Biochemist: The target is a Bacteroidales peptidyl-prolyl cis-trans isomerase: MKVSKNTVVSVSYQLFCGDEGEKEELMEQTKKNQPYKFTCGAGTELEKFEENLMGKSVGDSFDFYIECQDAYGEYDDDKVVTVPKSTFLVDGEIDEEEIYVDNLITMSMEDGQKRDAVIIDMTEDEVTLDFNHLLAGERLHFVGTIVDVRKSTK

The starting minibinder is: QITEEEKERRKRLRRMFREALEILRALYAKKKKGKVFVVGDDDDDDDEEIEALIKKLAGSSAASKQFWENLEQLVRLIMRRERRRQ

In silico complex, binder last:
């Protein structure tokens, strides 16, 4: 049976990140004997991930790249925002256990939504926040094998 | 547009997320074998929220659109929980 729409697909894989000409870094992988299972065509996976698996059979290997525009998008400089350090004052003081460079924090936006950001810089007066997706601007590299393919029972 | 310093910072952050996920998956795999009945209906503390996120992560992968959103939430909760314990 081949990977197609409405098949339940199990894969074993490694995901690496890094642009061409750069050292790739391992971001995520399936554990031995714990393949990842998904239903092809259910809308839960990146479209290019499913497209690159289409037509493969059990035992087939795969090794493909997904460019950032087909994954989590380009890195967007407009999502890097600098705010006054006074934004983080509580009773005149900054919580240095939470407000430090490289920490992940949640910001309440003016539209009422909450957004996660990374603190990428701090000066005496300002904090710079990066609201980009963790993988924005990254090319994804998937390497693995098709472990099982079955028809969906539903 | 992204500088080399920003690229290196983001790589470091991604490694931290990956390492945290490996530790948490291992911890929750051990806990799940010992106690399988934990239901997220009791929302009294961060431990149940953390368990729910680990369960969601175990049912998804880095190819899933929702994986990274759930991972960010999990890392944030764990960082908040660890600050409270100190």

Structural biologist: Every structure here, and every verdict on binding, is computed rather than measured.

Biochemist: What does proline in place of Lys65 do to the interaction? This binder lysine hydrogen-bonds to the backbone of the target's Gly43 and Thr44.

Structural biologist: It is predicted to tighten it, so this mutant becomes the template for further mutations. Pro65 rests against the target's Glu45, Leu46 and Tyr72, and its ring may also steady the start of binder helix 3.

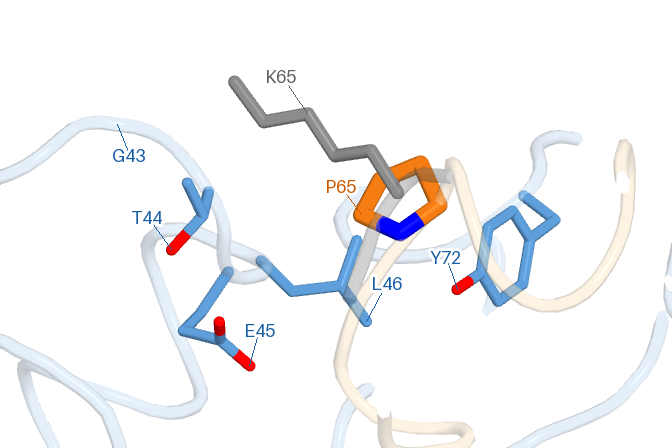
Proline in place of Lys65, with the old side chain gray, the new one orange, and target residues including Glu45, Leu46 and Tyr72 blue. Throughout, dashed lines are the polar contacts of just the one model drawn; a bond that most other predictions lack is treated as absent in the text.

Biochemist: How does proline in place of Val39, a loop residue without lasting target contact, compare with the template?

Structural biologist: Predicted binding is comparable, so the template stays. Proline makes no lasting contact either.

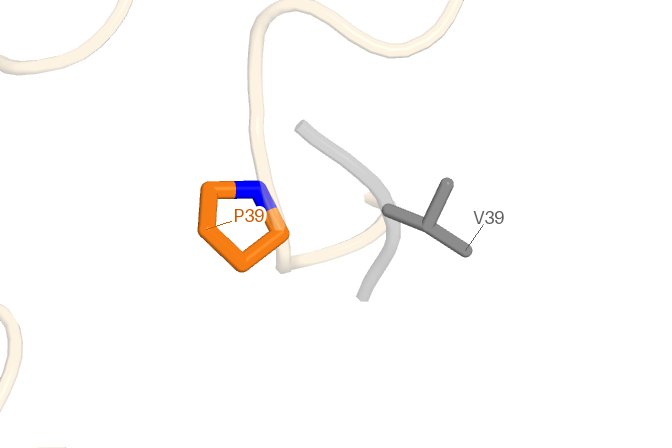
Proline in place of Val39, with the old binder superimposed on the new pose and no target residue nearby.

Biochemist: Is aspartate in place of Trp68 worth pursuing? The tryptophan lies against the target's Met27, Tyr72, His133, Leu134 and Leu135.

Structural biologist: No, predicted binding is far worse, and no reliable pose emerges. A small, charged side chain probably cannot fill that largely hydrophobic site.

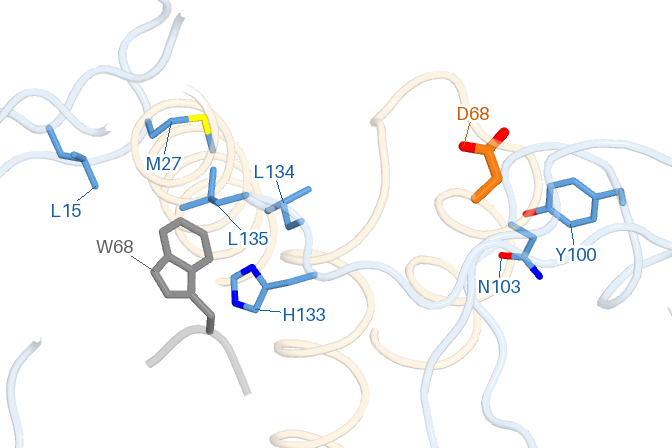
Aspartate in place of Trp68, overlaid on the earlier pose near the target's Met27, His133, Leu134 and Leu135.

Biochemist: Arg25 pairs with the target's Glu28, bonds to Gln29's backbone and touches Lys31. Does histidine in place of Arg25 change the hold?

Structural biologist: Not really, in the prediction, so arginine stays. His25 keeps only the Lys31 contact, suggesting the salt bridge is dispensable.

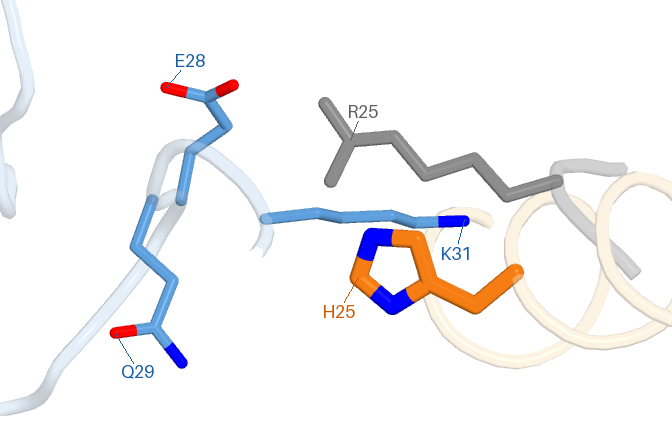
Histidine in place of Arg25, beside the target's Glu28, Gln29 and Lys31.

Biochemist: Does tryptophan in place of Arg10 hurt? The arginine touches the target's Tyr75, pairs with Asp130 and bonds to the backbone of His133, Leu134 and Ala136.

Structural biologist: Yes, it is predicted to hurt, and the pose becomes uncertain. Tryptophan presumably cannot reproduce that charged hydrogen-bond network.

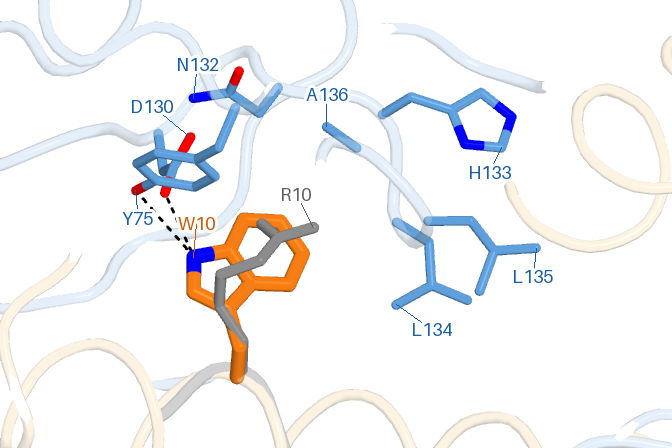
Tryptophan in place of Arg10, near the target's Tyr75, Asp130 and His133.

Biochemist: What about methionine in place of Phe17, with alanine in place of both Arg18 and Arg25? On the target, Phe17 touches Leu104 and Leu134, Arg18 engages Glu25, Leu26 and Met27, and Arg25 engages Glu28, Gln29 and Lys31.

Structural biologist: The modelled interaction loosens, with no dependable pose. Lost packing and lost salt bridges could both contribute, so no single mutation takes the blame.

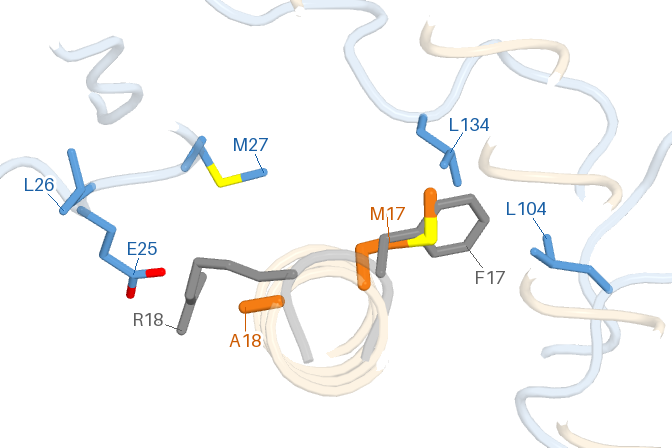
Methionine in place of Phe17 and alanine in place of Arg18, near the target's Glu25, Met27, Leu104 and Leu134.

Biochemist: What is expected from glycine in place of Ser61? This loop serine hydrogen-bonds to the target's Tyr13 and touches Tyr36.

Structural biologist: Binding is predicted to improve, making this the template. Gly61's backbone bonds to the target's Tyr36, and binder Ala62 settles against Tyr13. Glycine's flexibility may let the loop seat better.

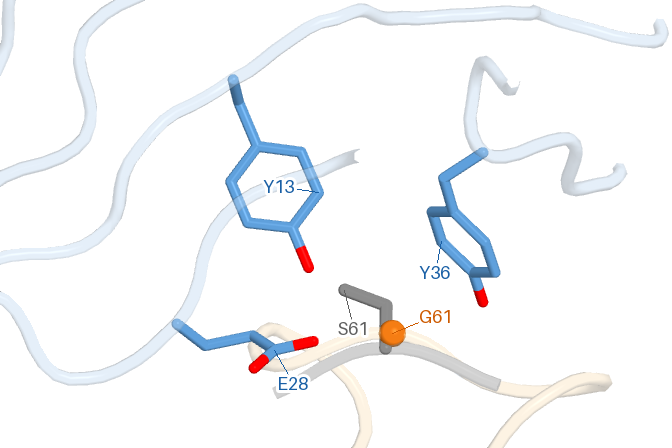
Glycine in place of Ser61, beside the target's Tyr13 and Tyr36.

Biochemist: Is lysine in place of Arg14 worth pursuing? The arginine pairs with the target's Glu138 and touches Cys17, Met27 and Leu134.

Structural biologist: Not for binding, which is computed to be about the same. Lysine keeps the salt bridge and the Met27 contact, which apparently suffice.

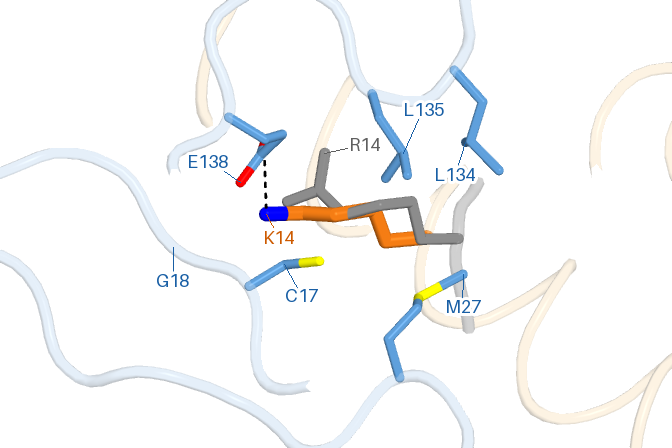
Lysine in place of Arg14, near the target's Met27 and Glu138.

Biochemist: Does methionine in place of Arg83 alter the grip? The arginine hydrogen-bonds with the target's Glu97, Tyr100 and Asn103.

Structural biologist: The predicted grip is much as before, so the template stands. Methionine merely touches Glu97, so those bonds seem to add little.

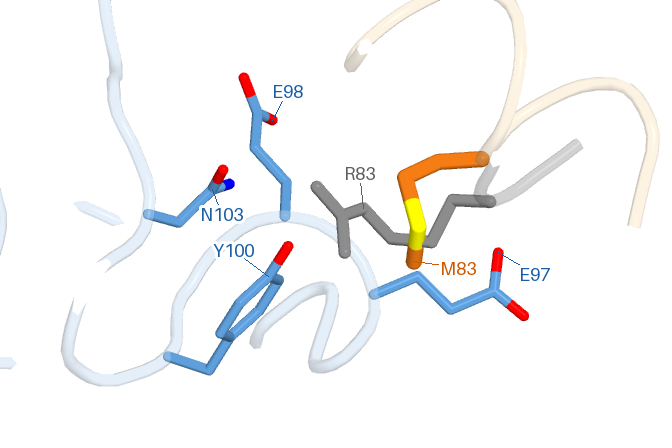
Methionine in place of Arg83, near the target's Glu97, Tyr100 and Asn103.

Biochemist: Does glutamate in place of Arg10 hurt? The arginine still engages the target's Tyr75, Asp130, His133 and Leu134.

Structural biologist: Yes, predicted binding falls sharply. Those contacts vanish, and Glu10 sits near the target's Asp19 and Glu138, where like charges probably repel.

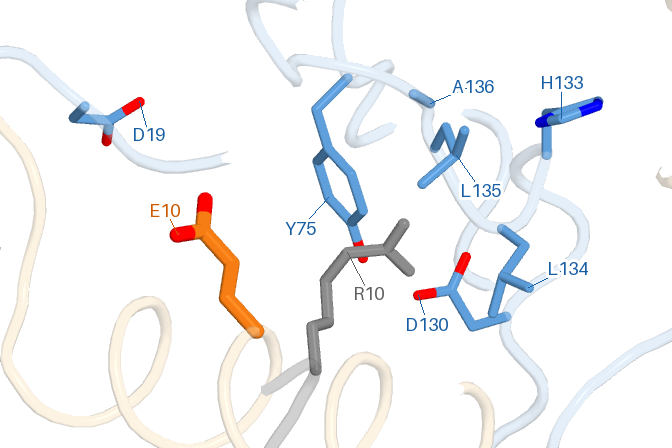
Glutamate in place of Arg10, with the target's Asp19, Tyr75 and Asp130.

Biochemist: What happens with phenylalanine in place of Arg9, alanine in place of Arg25 and glutamate in place of Arg83? On the target, Arg9 meets Ile120 and Asp130, Arg25 pairs with Glu28, and Arg83 reaches Glu97, Tyr100 and Asn103.

Structural biologist: The interaction is predicted to loosen. Phe9 and Ala25 only graze the target, while Glu83 touches its Glu97. Removing positive charge beside an acidic surface may be the shared cost.

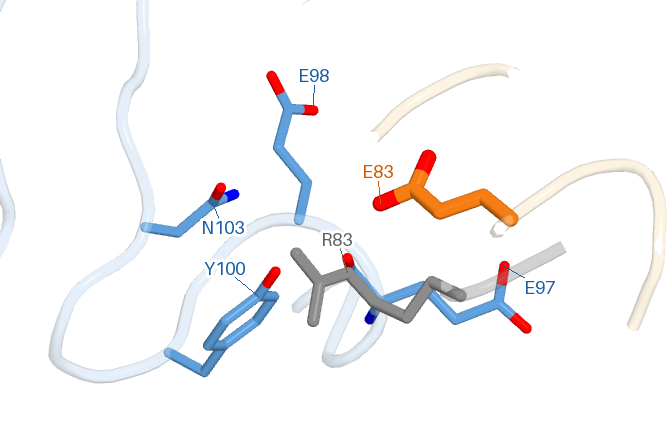
Glutamate in place of Arg83, near the target's Glu97 and Glu98.

Biochemist: How does valine in place of Arg83 compare, at that same Glu97, Tyr100 and Asn103 patch of the target?

Structural biologist: Modelled binding is comparable, and arginine stays. Like methionine, valine touches only Glu97, again suggesting a tolerant position.

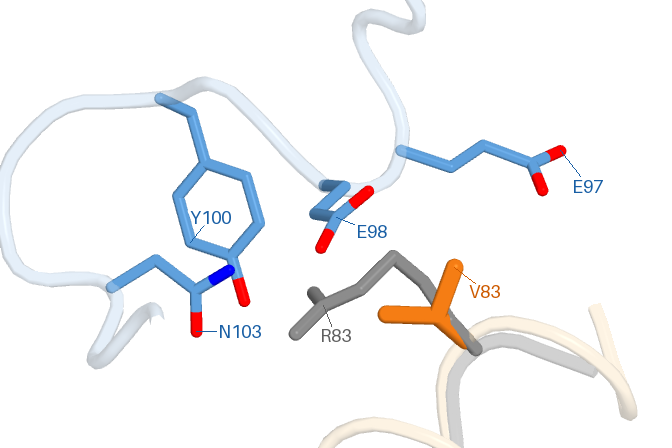
Valine in place of Arg83, near the target's Glu97 and Tyr100.

Biochemist: Is tyrosine in place of Arg80, which pairs with the target's Glu98, worth pursuing?

Structural biologist: Not for binding, which is expected to stay level. Tyrosine finds no stable contact, so that salt bridge appears expendable.

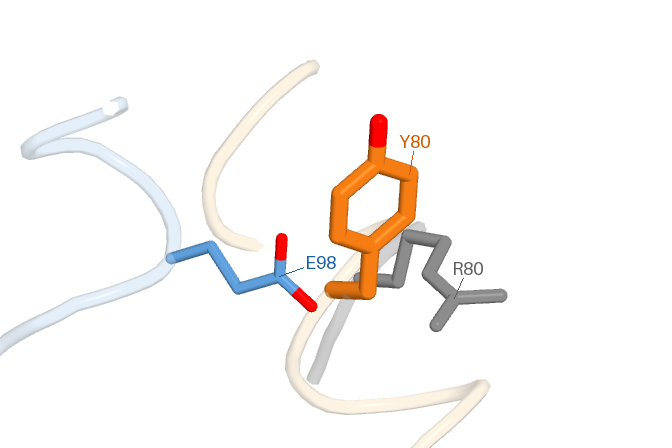
Tyrosine in place of Arg80, near the target's Glu98.

Biochemist: Does phenylalanine in place of Glu72 change the hold? This binder glutamate sits close to the target's Asp116.

Structural biologist: Yes, it is predicted to hold far better, and becomes the template. Phe72 lies against the target's Leu104, Asp116 and Ala117, while binder Gln73 gains hydrogen bonds to Thr106 and Asp116. The gain probably combines relief of repulsion with new hydrophobic packing.

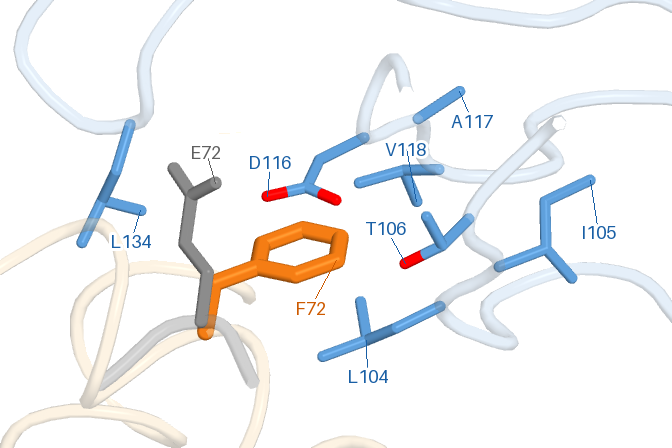
Phenylalanine in place of Glu72, beside the target's Leu104, Asp116 and Ala117.

Biochemist: Does phenylalanine in place of both Arg10 and Arg14, with isoleucine in place of Phe72, hurt? On the target, Arg10 pairs with Asp130, Arg14 with Glu25 and Glu138, and Phe72 covers Leu104, Asp116 and Ala117.

Structural biologist: Yes, predicted binding is far worse. The salt bridges disappear: Phe10 touches the target's Glu138, Phe14 meets Glu25, Leu26 and Met27, and Ile72 retains only Leu104. Losing Arg10 fits the earlier setbacks, though all three mutations may contribute.

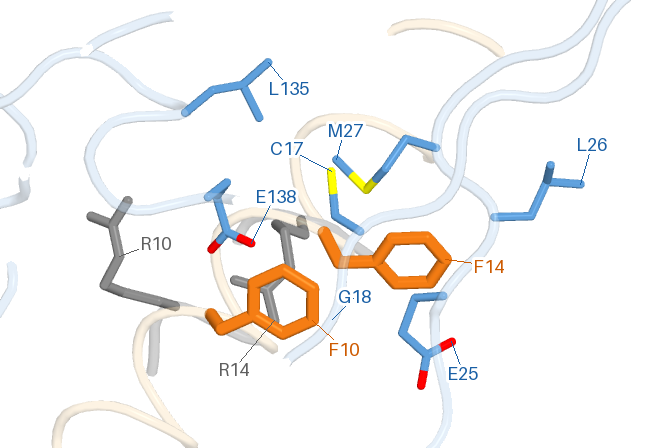
Phenylalanine in place of Arg10 and Arg14, near the target's Glu25, Met27 and Glu138.

Biochemist: What do glycine in place of Gln1, histidine in place of Arg25 and asparagine in place of Ser64 do together? On the target, Gln1 grazes Asp77, Arg25 meets Glu28 and Lys31, and Ser64 bonds to Thr44's backbone.

Structural biologist: They are predicted to tighten the interaction, and all are kept. Gly1's backbone bonds to the target's Asp77, His25 bonds to Glu28 and Gln29, and Asn64 rests on Thr44. His25 alone made little difference earlier, and the credit here cannot be divided.

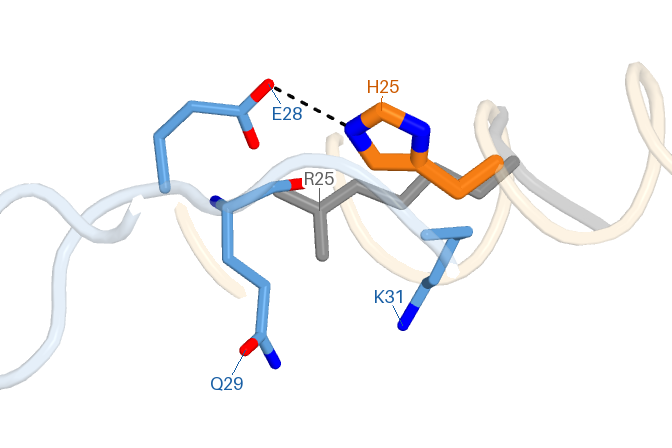
Histidine in place of Arg25, with the target's Glu28, Gln29 and Lys31.

Biochemist: Which design is best overall?

Structural biologist: That last mutant, with Gly1, His25, Gly61, Asn64, Pro65 and Phe72. It has a confidently modelled interface and is predicted to bind far better than the starting design: GITEEEKERRKRLRRMFREALEILHALYAKKKKGKVFVVGDDDDDDDEEIEALIKKLAGSGAANPQFWENLFQLVRLIMRRERRRQ

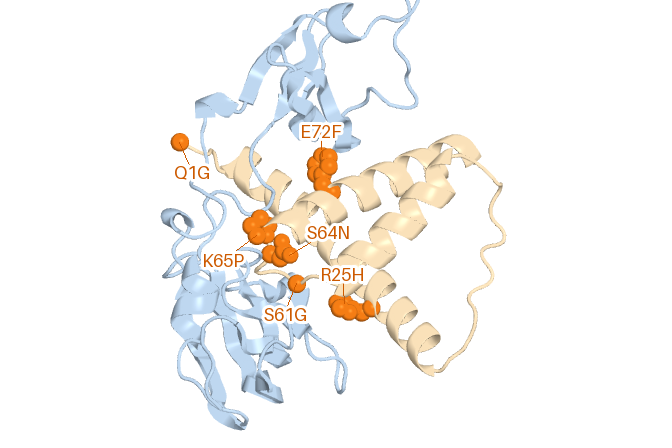
The final complex, with the target pale blue, the binder pale orange and the changed side chains as orange spheres.

Biochemist: What does this target want from a binder?

Structural biologist: The predictions favor large aromatic side chains at two binder positions: Trp68 against the target's Met27, Tyr72 and His133 to Leu135, and Phe72 over its Leu104. Binder Phe17 adds to that packing, though it is never changed alone. They also favor arginine at binder position 10, for the target's Asp130 and nearby backbone, while position 14 accepts arginine or lysine opposite Glu138.

Glycine at binder position 61 and proline at 65 suit the segment meeting the target's Tyr36 and Tyr72. Binder positions 25, 39, 80 and 83 tolerate the single mutations tried. Avoid acidic side chains at 10, 68 and 72, aromatics at 10, and removing several interface arginines at once.